Swapping side chains on a minibinder for a DUF4440 protein

The target is a DUF4440 domain-containing protein from Pinirhizobacter soli, with this sequence: MSAPTRDAWLELRELEPIFHTAAYGPTRQDAECFVDENFWEVGGSGTAYSRDVVLQVVQERLAKGDPESIPLDDFQCREVGAGVFLVTYVLHQPDRPTRRSTLWRSTPEGWKMLYHQGTPINTQP

The binder is a 66-residue miniprotein, and it starts as: MRSVEEAIEVMRLFKRLFERYAYRGNPKQAKFYFRRLKKLVEEYPDNDEIRELFKEAEEFFRERFQ

A model of the two together, with the target as the first chain:
């Protein structure tokens, strides 16, 4: 495991957070170009979601008018294999903050997300 | 928070990426980087280097995506 290049760090920071904003563009296909064909994720409840289900949710959120940005903190990025990067951060969603992790792969066609997991942060005493 | 120096760094990087993906025929990723360039120039409207880099990207976009 090693520190990412400055370029990779800047690129991945601009690509995050995934799917919670309209930053990728106005259409499902704009987001889809960054998504590996075997992508899947786990939500805060522990439920696994397939690639197609996630992209359907993205499409629905875009139709409702996603925000331009959502604040995030503690962004970290490490290369964990040749061309494979683990990104972690805290996302400040309107309901409550969540901890996020995303696995990214650098490819000749661009960045592809492989896996994402979100975990709600308990903010009650 | 992004300093002007970091914004210029991102602008230069994302212009290179935009041109690379546009050249390779990857229009969806190319358009992502172009949109980010446009956002940066809007955030730093008085910076000469950012404005000039965006003008160069606009000319490339017009030539490639006519």
């Amino acid at each position: 495991m090693s520190a990412p290049t400055r370029d990779a760090w800047l690129e991945l920071r601009e690509l995050e957070p995934i799917f919670h904003t309209a930053a990728y563009g106005p259409t499902r296909q704009d987001a889809e170009c960054f998504v590996d064909e075997n992508f899947w994720e786990v939500g805060g409840s522990g439920t696994a979601y397939s690639r197609d289900v996630v992209l359907q949710v993205v499409q629905e959120r875009l139709a409702k008018g996603d925000p331009e940005s959502i604040p995030l903190d503690d962004f970290q990025c490490r290369e964990v294999g040749a061309g494979v990067f683990l990104v972690t951060y805290v996302l400040h969603q309107p309901d409550r903050p969540t901890r996020r992790s995303t696995l990214w792969r650098s490819t000749p066609e661009g960045w592809k997300m492989l896996y994402h997991q979100g975990t709600p942060i308990n903010t009650q005493p | 928070m992004r300093s002007v120096e970091e914004a210029i760094e991102v602008m230069r990087l994302f212009k290179r990426l935009f041109e690379r993906y546009a050249y390779r025929g990857n229009p969806k990723q190319a358009k992502f980087y172009f949109r980010r360039l446009k956002k940066l120039v809007e955030e730093y409207p008085d910076n000469d280097e950012i404005r000039e880099l965006f003008k160069e990207a606009e000319e490339f976009f017009r030539e490639r995506f006519q």

The site on the target spans a helix from Arg6 to Leu15, another helical stretch from Gln29 to Phe34, and nearby loops and strands, including Ala23, Tyr24, Glu68 and Thr107 to Trp111. Every structure and outcome here reflects a prediction of the interface, not a lab result. Each mutant is built from and compared with the best design so far, called the parent.

The first mutant has leucine in place of the binder's Val10, which rests against the target's Leu10. With this swap, the binder likely ranks alongside the parent, which stays. Leucine touches the same residue, so its extra carbon seems to add little.

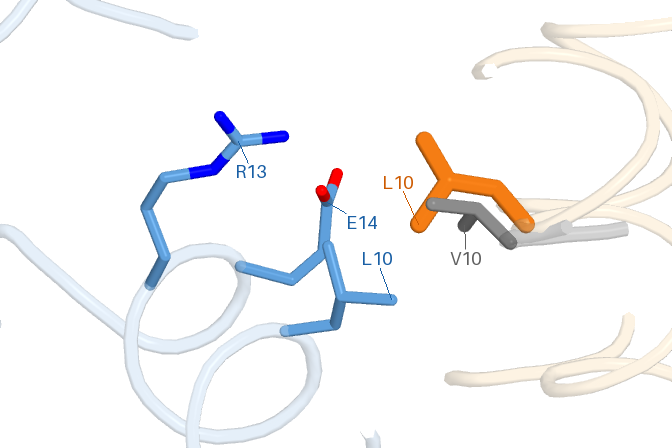
Leucine (orange) in place of Val10 (gray), with the target's Leu10, Arg13 and Glu14 in blue. In every panel, a dashed line is a polar contact in that particular model; the discussion ignores those that don't recur across predictions.

Next comes alanine in place of Phe14, which leans from the binder's first helix onto the target's Glu11 and Glu14. Predicted affinity decreases. Alanine makes no lasting contact, which suggests the ring is useful for covering the carbon stems of those glutamates.

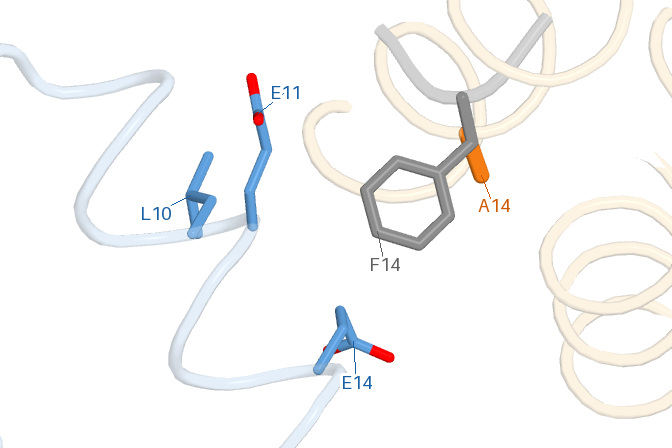
Alanine in place of Phe14, with the target's Leu10, Glu11 and Glu14.

In the binder's second helix, Arg35 hydrogen-bonds to the backbone of the target's Tyr24. If you put proline in its place, predicted binding goes down sharply. That bond disappears, as do nearby links to the target's Asp30 and Glu109. Proline lacks the backbone hydrogen a helix relies on, so it probably distorts this stretch.

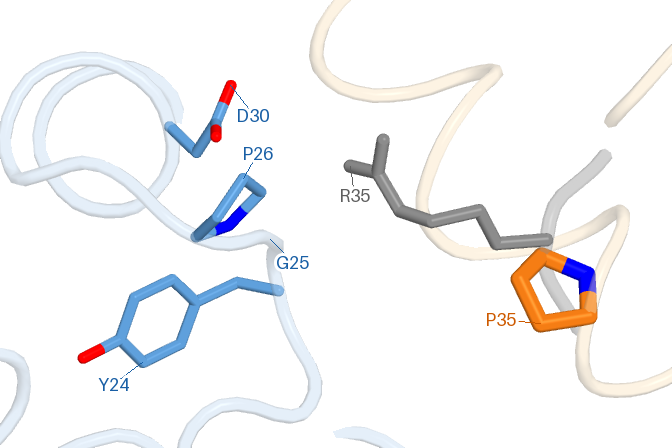
Proline in place of Arg35, with the target's Tyr24, Gly25 and Asp30.

Another mutant has phenylalanine in place of Glu6, a first-helix residue that forms a salt bridge with the target's Arg6 and touches its Leu10. It likely ranks far below the parent. The binder can no longer be placed reliably on the target, so there are no contacts to explain the drop.

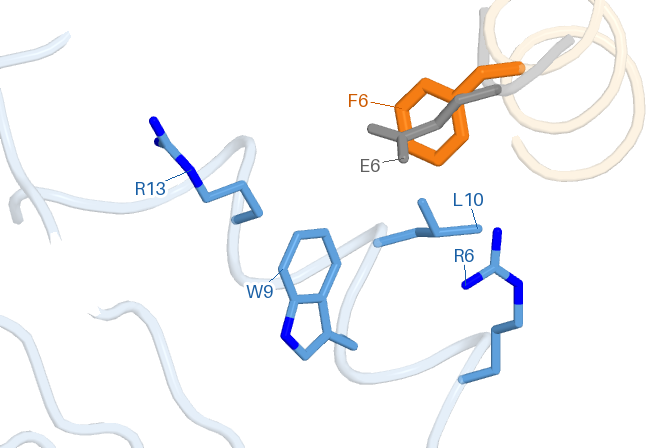
Phenylalanine in place of Glu6, with the target's Arg6, Trp9, Leu10 and Arg13.

Now take arginine in place of Phe32, a second-helix residue nestled among the target's Leu15, Ala23, Tyr24 and Phe34. Computed affinity decreases. Arginine keeps only the contact with Phe34, and its charge probably suits this greasy patch poorly.

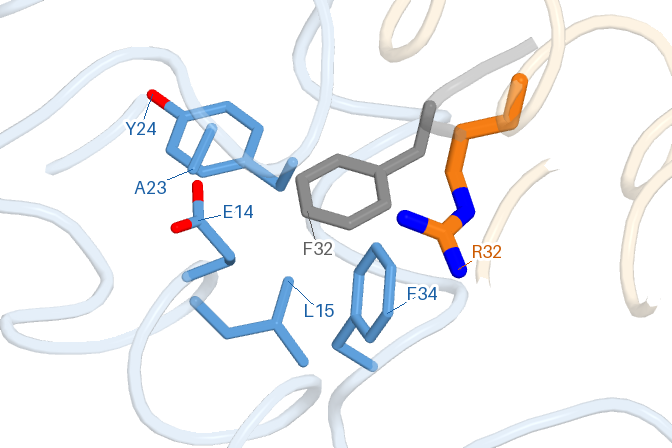
Arginine in place of Phe32, with the target's Leu15, Ala23, Tyr24 and Phe34.

Leu17, on the binder's first helix, lies against the target's Glu11. If you put arginine in its place, predicted binding goes up, and this mutant becomes the parent. Arginine still lies along Glu11 but adds salt bridges to it and to the target's Asp7, which loses its bridge to the binder's Arg16. A long, positive side chain appears to match this acidic spot well.

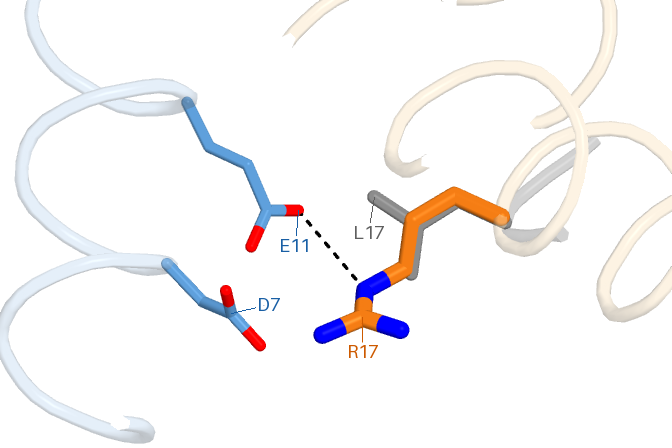
Arginine in place of Leu17, with the target's Asp7 and Glu11.

On the binder's second helix, Lys39 touches the target's Glu68. With arginine in its place, the binder likely ranks level with the parent, and the swap is dropped. Arginine adds a hydrogen bond to the target's Ser69, perhaps worth little in competition with water.

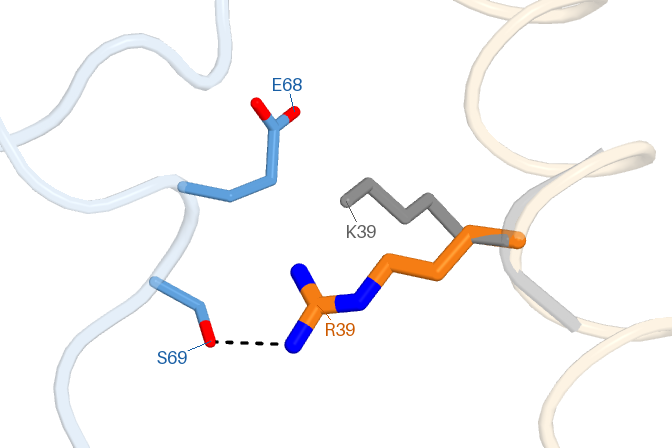
Arginine in place of Lys39, with the target's Glu68 and Ser69.

A double mutant has leucine in place of Lys31, which pairs with the target's Asp30, and lysine in place of Phe32, which now touches the target's Glu14, Leu15, Ala23 and Phe34. Predicted affinity decreases steeply. The leucine makes no lasting contact, while the new lysine turns toward Asp30 and leaves Leu15 and Ala23. Uncovering that greasy patch is a plausible cost, though either swap may contribute.

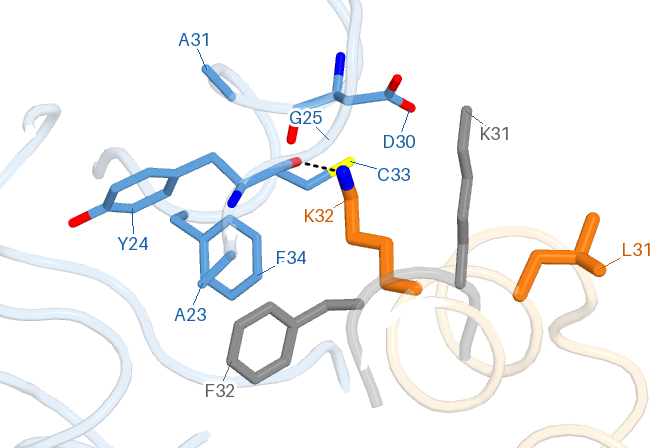
Leucine in place of Lys31 and lysine in place of Phe32, with the target's Tyr24, Asp30, Cys33 and Phe34.

The binder's Glu6 now bridges to the target's Arg6 and Arg13, and the binder's Tyr21 touches the target's Gly110. If you put alanine in place of Glu6 and glycine in place of Tyr21, predicted binding stays put, and so does the parent. Neither small residue holds the target, but the binder's Tyr23 reaches the target's Glu11 and Gly110, which may offset the losses.

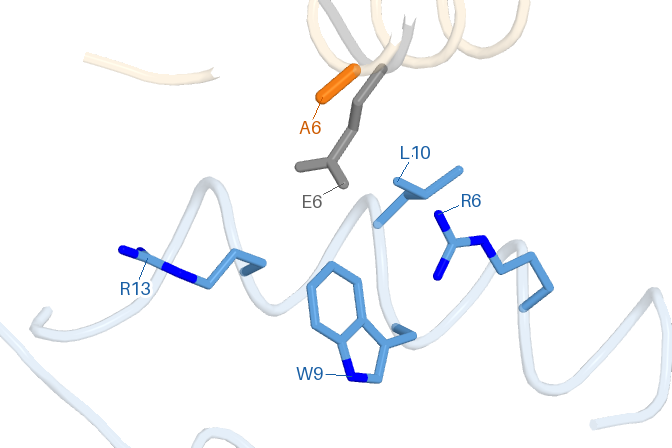
Alanine in place of Glu6, with the target's Arg6, Leu10 and Arg13.

The next pair is histidine in place of Leu13, which sits on the target's Asp7, Leu10 and Glu11, and arginine in place of Lys28, which meets the target's Gln29 and Cys33. This binder likely ranks below the parent. Histidine hydrogen-bonds to Glu11 and arginine bridges to the target's Asp30, but binder positions 6, 10 and 13 all let go of Leu10. That lost hydrophobic cover may outweigh the polar gains.

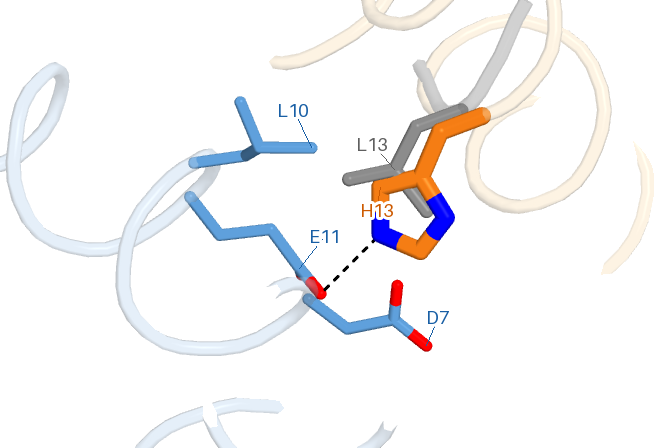
Histidine in place of Leu13, with the target's Asp7, Leu10 and Glu11.

Methionine in place of Val10, which touches the target's Leu10, comes together with isoleucine in place of Glu19, which has no regular partner on the target. Modelled affinity increases, and both swaps pass into the new parent. Methionine stretches from Leu10 to the target's Glu14, a reach leucine does not show, while isoleucine stays off the interface. The reach may help, but neither swap is tested alone.

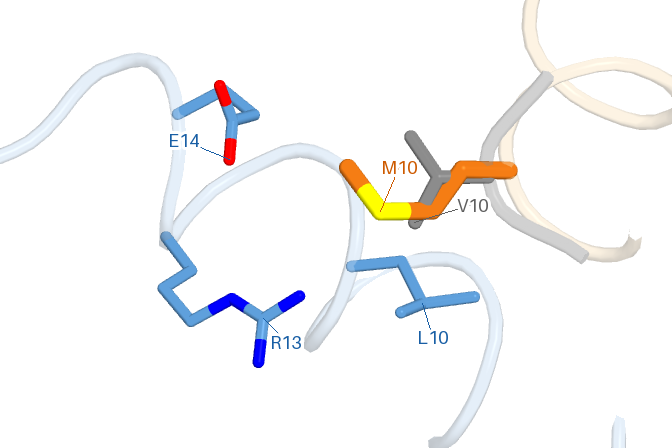
Methionine in place of Val10, with the target's Leu10, Arg13 and Glu14.

The binder's Glu6 still pairs with the target's arginines, and its Phe32 still covers the greasy patch. If you put phenylalanine in place of Glu6 and methionine in place of Phe32, predicted binding goes down. The new ring touches the target's Trp9 and Leu10 but cannot form salt bridges, and methionine keeps the target's Leu15 and Phe34 while losing Glu14 and Ala23. Either loss could matter.

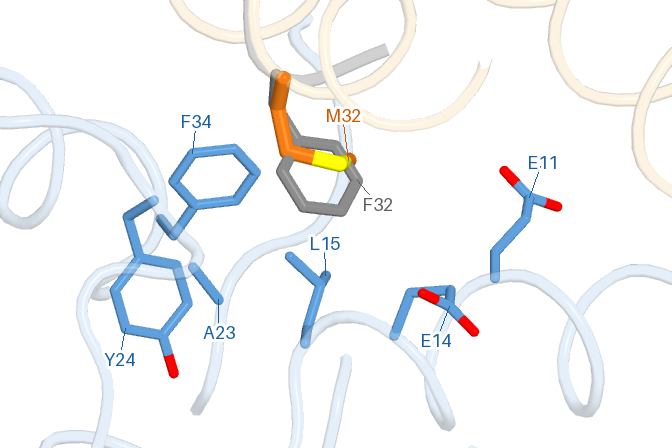
Methionine in place of Phe32, with the target's Glu14, Leu15, Ala23 and Phe34.

Another pair puts isoleucine in place of Glu9, which bridges to the target's Arg6 and touches its Leu10, and phenylalanine in place of Lys28, beside the target's Gln29 and Cys33. The binder likely ranks alongside the parent, and neither swap is kept. Isoleucine only grazes Leu10, while the ring extends onto the target's Asp30, so losses and gains may cancel.

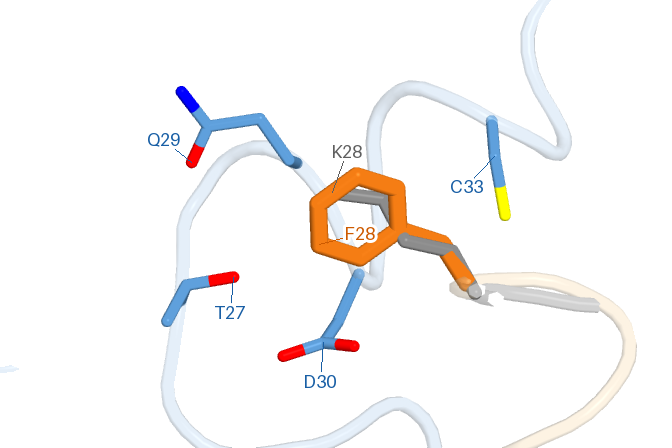
Phenylalanine in place of Lys28, with the target's Gln29, Asp30 and Cys33.

Arginine in place of Lys39 returns in the current parent, where the lysine just brushes the target's Glu68 and Ser69. Expected affinity is maintained, and the parent stays. The hydrogen bond to Ser69 forms again, with no clear benefit.

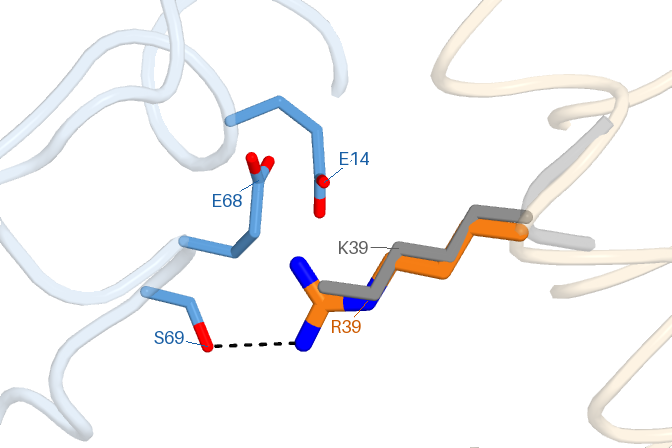
Arginine in place of Lys39, with the target's Glu14, Glu68 and Ser69.

The binder's Arg16 now only skims the target's Asp7. If you put asparagine in its place, computed binding holds steady, and the swap is set aside. Asparagine has no lasting contact, probably at little cost because the binder's Arg17 already serves this acidic spot.

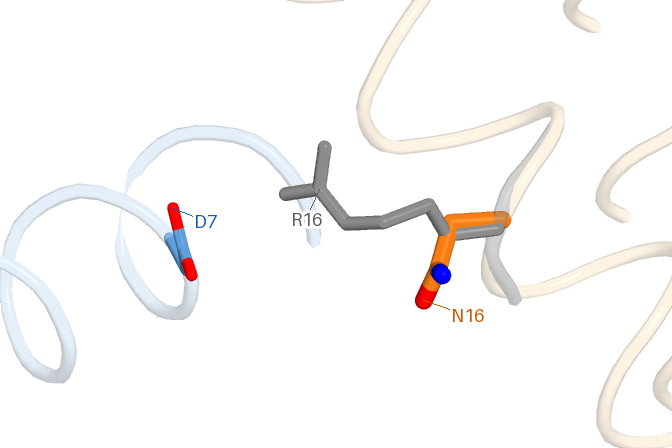
Asparagine in place of Arg16, with the target's Asp7.

Next is proline in place of Glu6, the partner of the target's Arg6, Leu10 and Arg13. The binder likely ranks below the parent. Proline holds none of them, and the binder's Met10 also slips off Leu10. Since alanine here is tolerated in a double mutant, a disturbed helix may matter more than the missing charge.

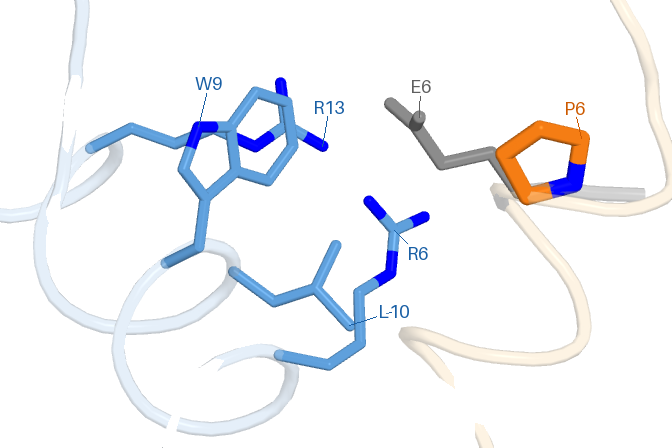
Proline in place of Glu6, with the target's Arg6, Leu10 and Arg13.

Now consider methionine in place of Tyr33, a second-helix residue that touches and hydrogen-bonds to the target's Glu11. Predicted affinity increases, and the swap is kept. Methionine makes no lasting target contact, but the binder's Tyr21 takes over the bond to Glu11, and its Arg20 and Arg24 rearrange against the target's Pro108 and Glu109. The benefit seems indirect, and the contacts do not settle its cause.

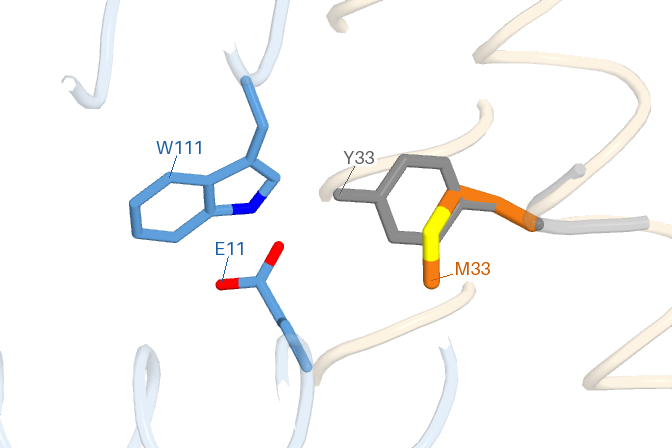
Methionine in place of Tyr33, with the target's Glu11 and Trp111.

That mutant is the best overall. It carries Met10, Arg17, Ile19 and Met33, has a confidently modelled interface, and is predicted to bind far better than the starting design. Its sequence is: MRSVEEAIEMMRLFKRRFIRYAYRGNPKQAKFMFRRLKKLVEEYPDNDEIRELFKEAEEFFRERFQ

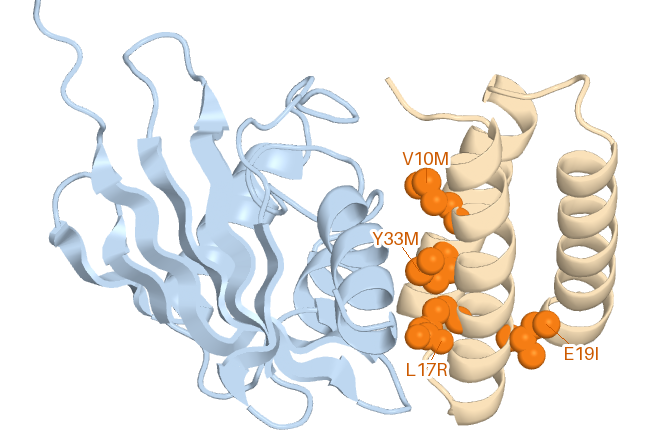
The final complex, with the target pale blue, the binder pale orange and the side chains that differ from the start as orange spheres.

So what does this target want? Along the binder's first helix, the predictions favor hydrophobic side chains at positions 10, 13 and 14, covering the target's Leu10 and the stems of its neighbors, plus arginine at 17 to pair with the target's Asp7 and Glu11. Glutamates at binder positions 6 and 9 complement the target's arginines, though each can be replaced in a double mutant with little predicted change.

On the second helix, the predictions favor phenylalanine at 32 against the target's Leu15, Ala23 and Phe34, arginine at 35 reaching the backbone of its Tyr24, and methionine over tyrosine at 33. They disfavor proline in either helix, a bulky ring at 6, a tiny side chain at 14 and a positive charge at 32. Extra polar contacts are no guarantee of better predicted binding, especially when hydrophobic cover is lost along the way.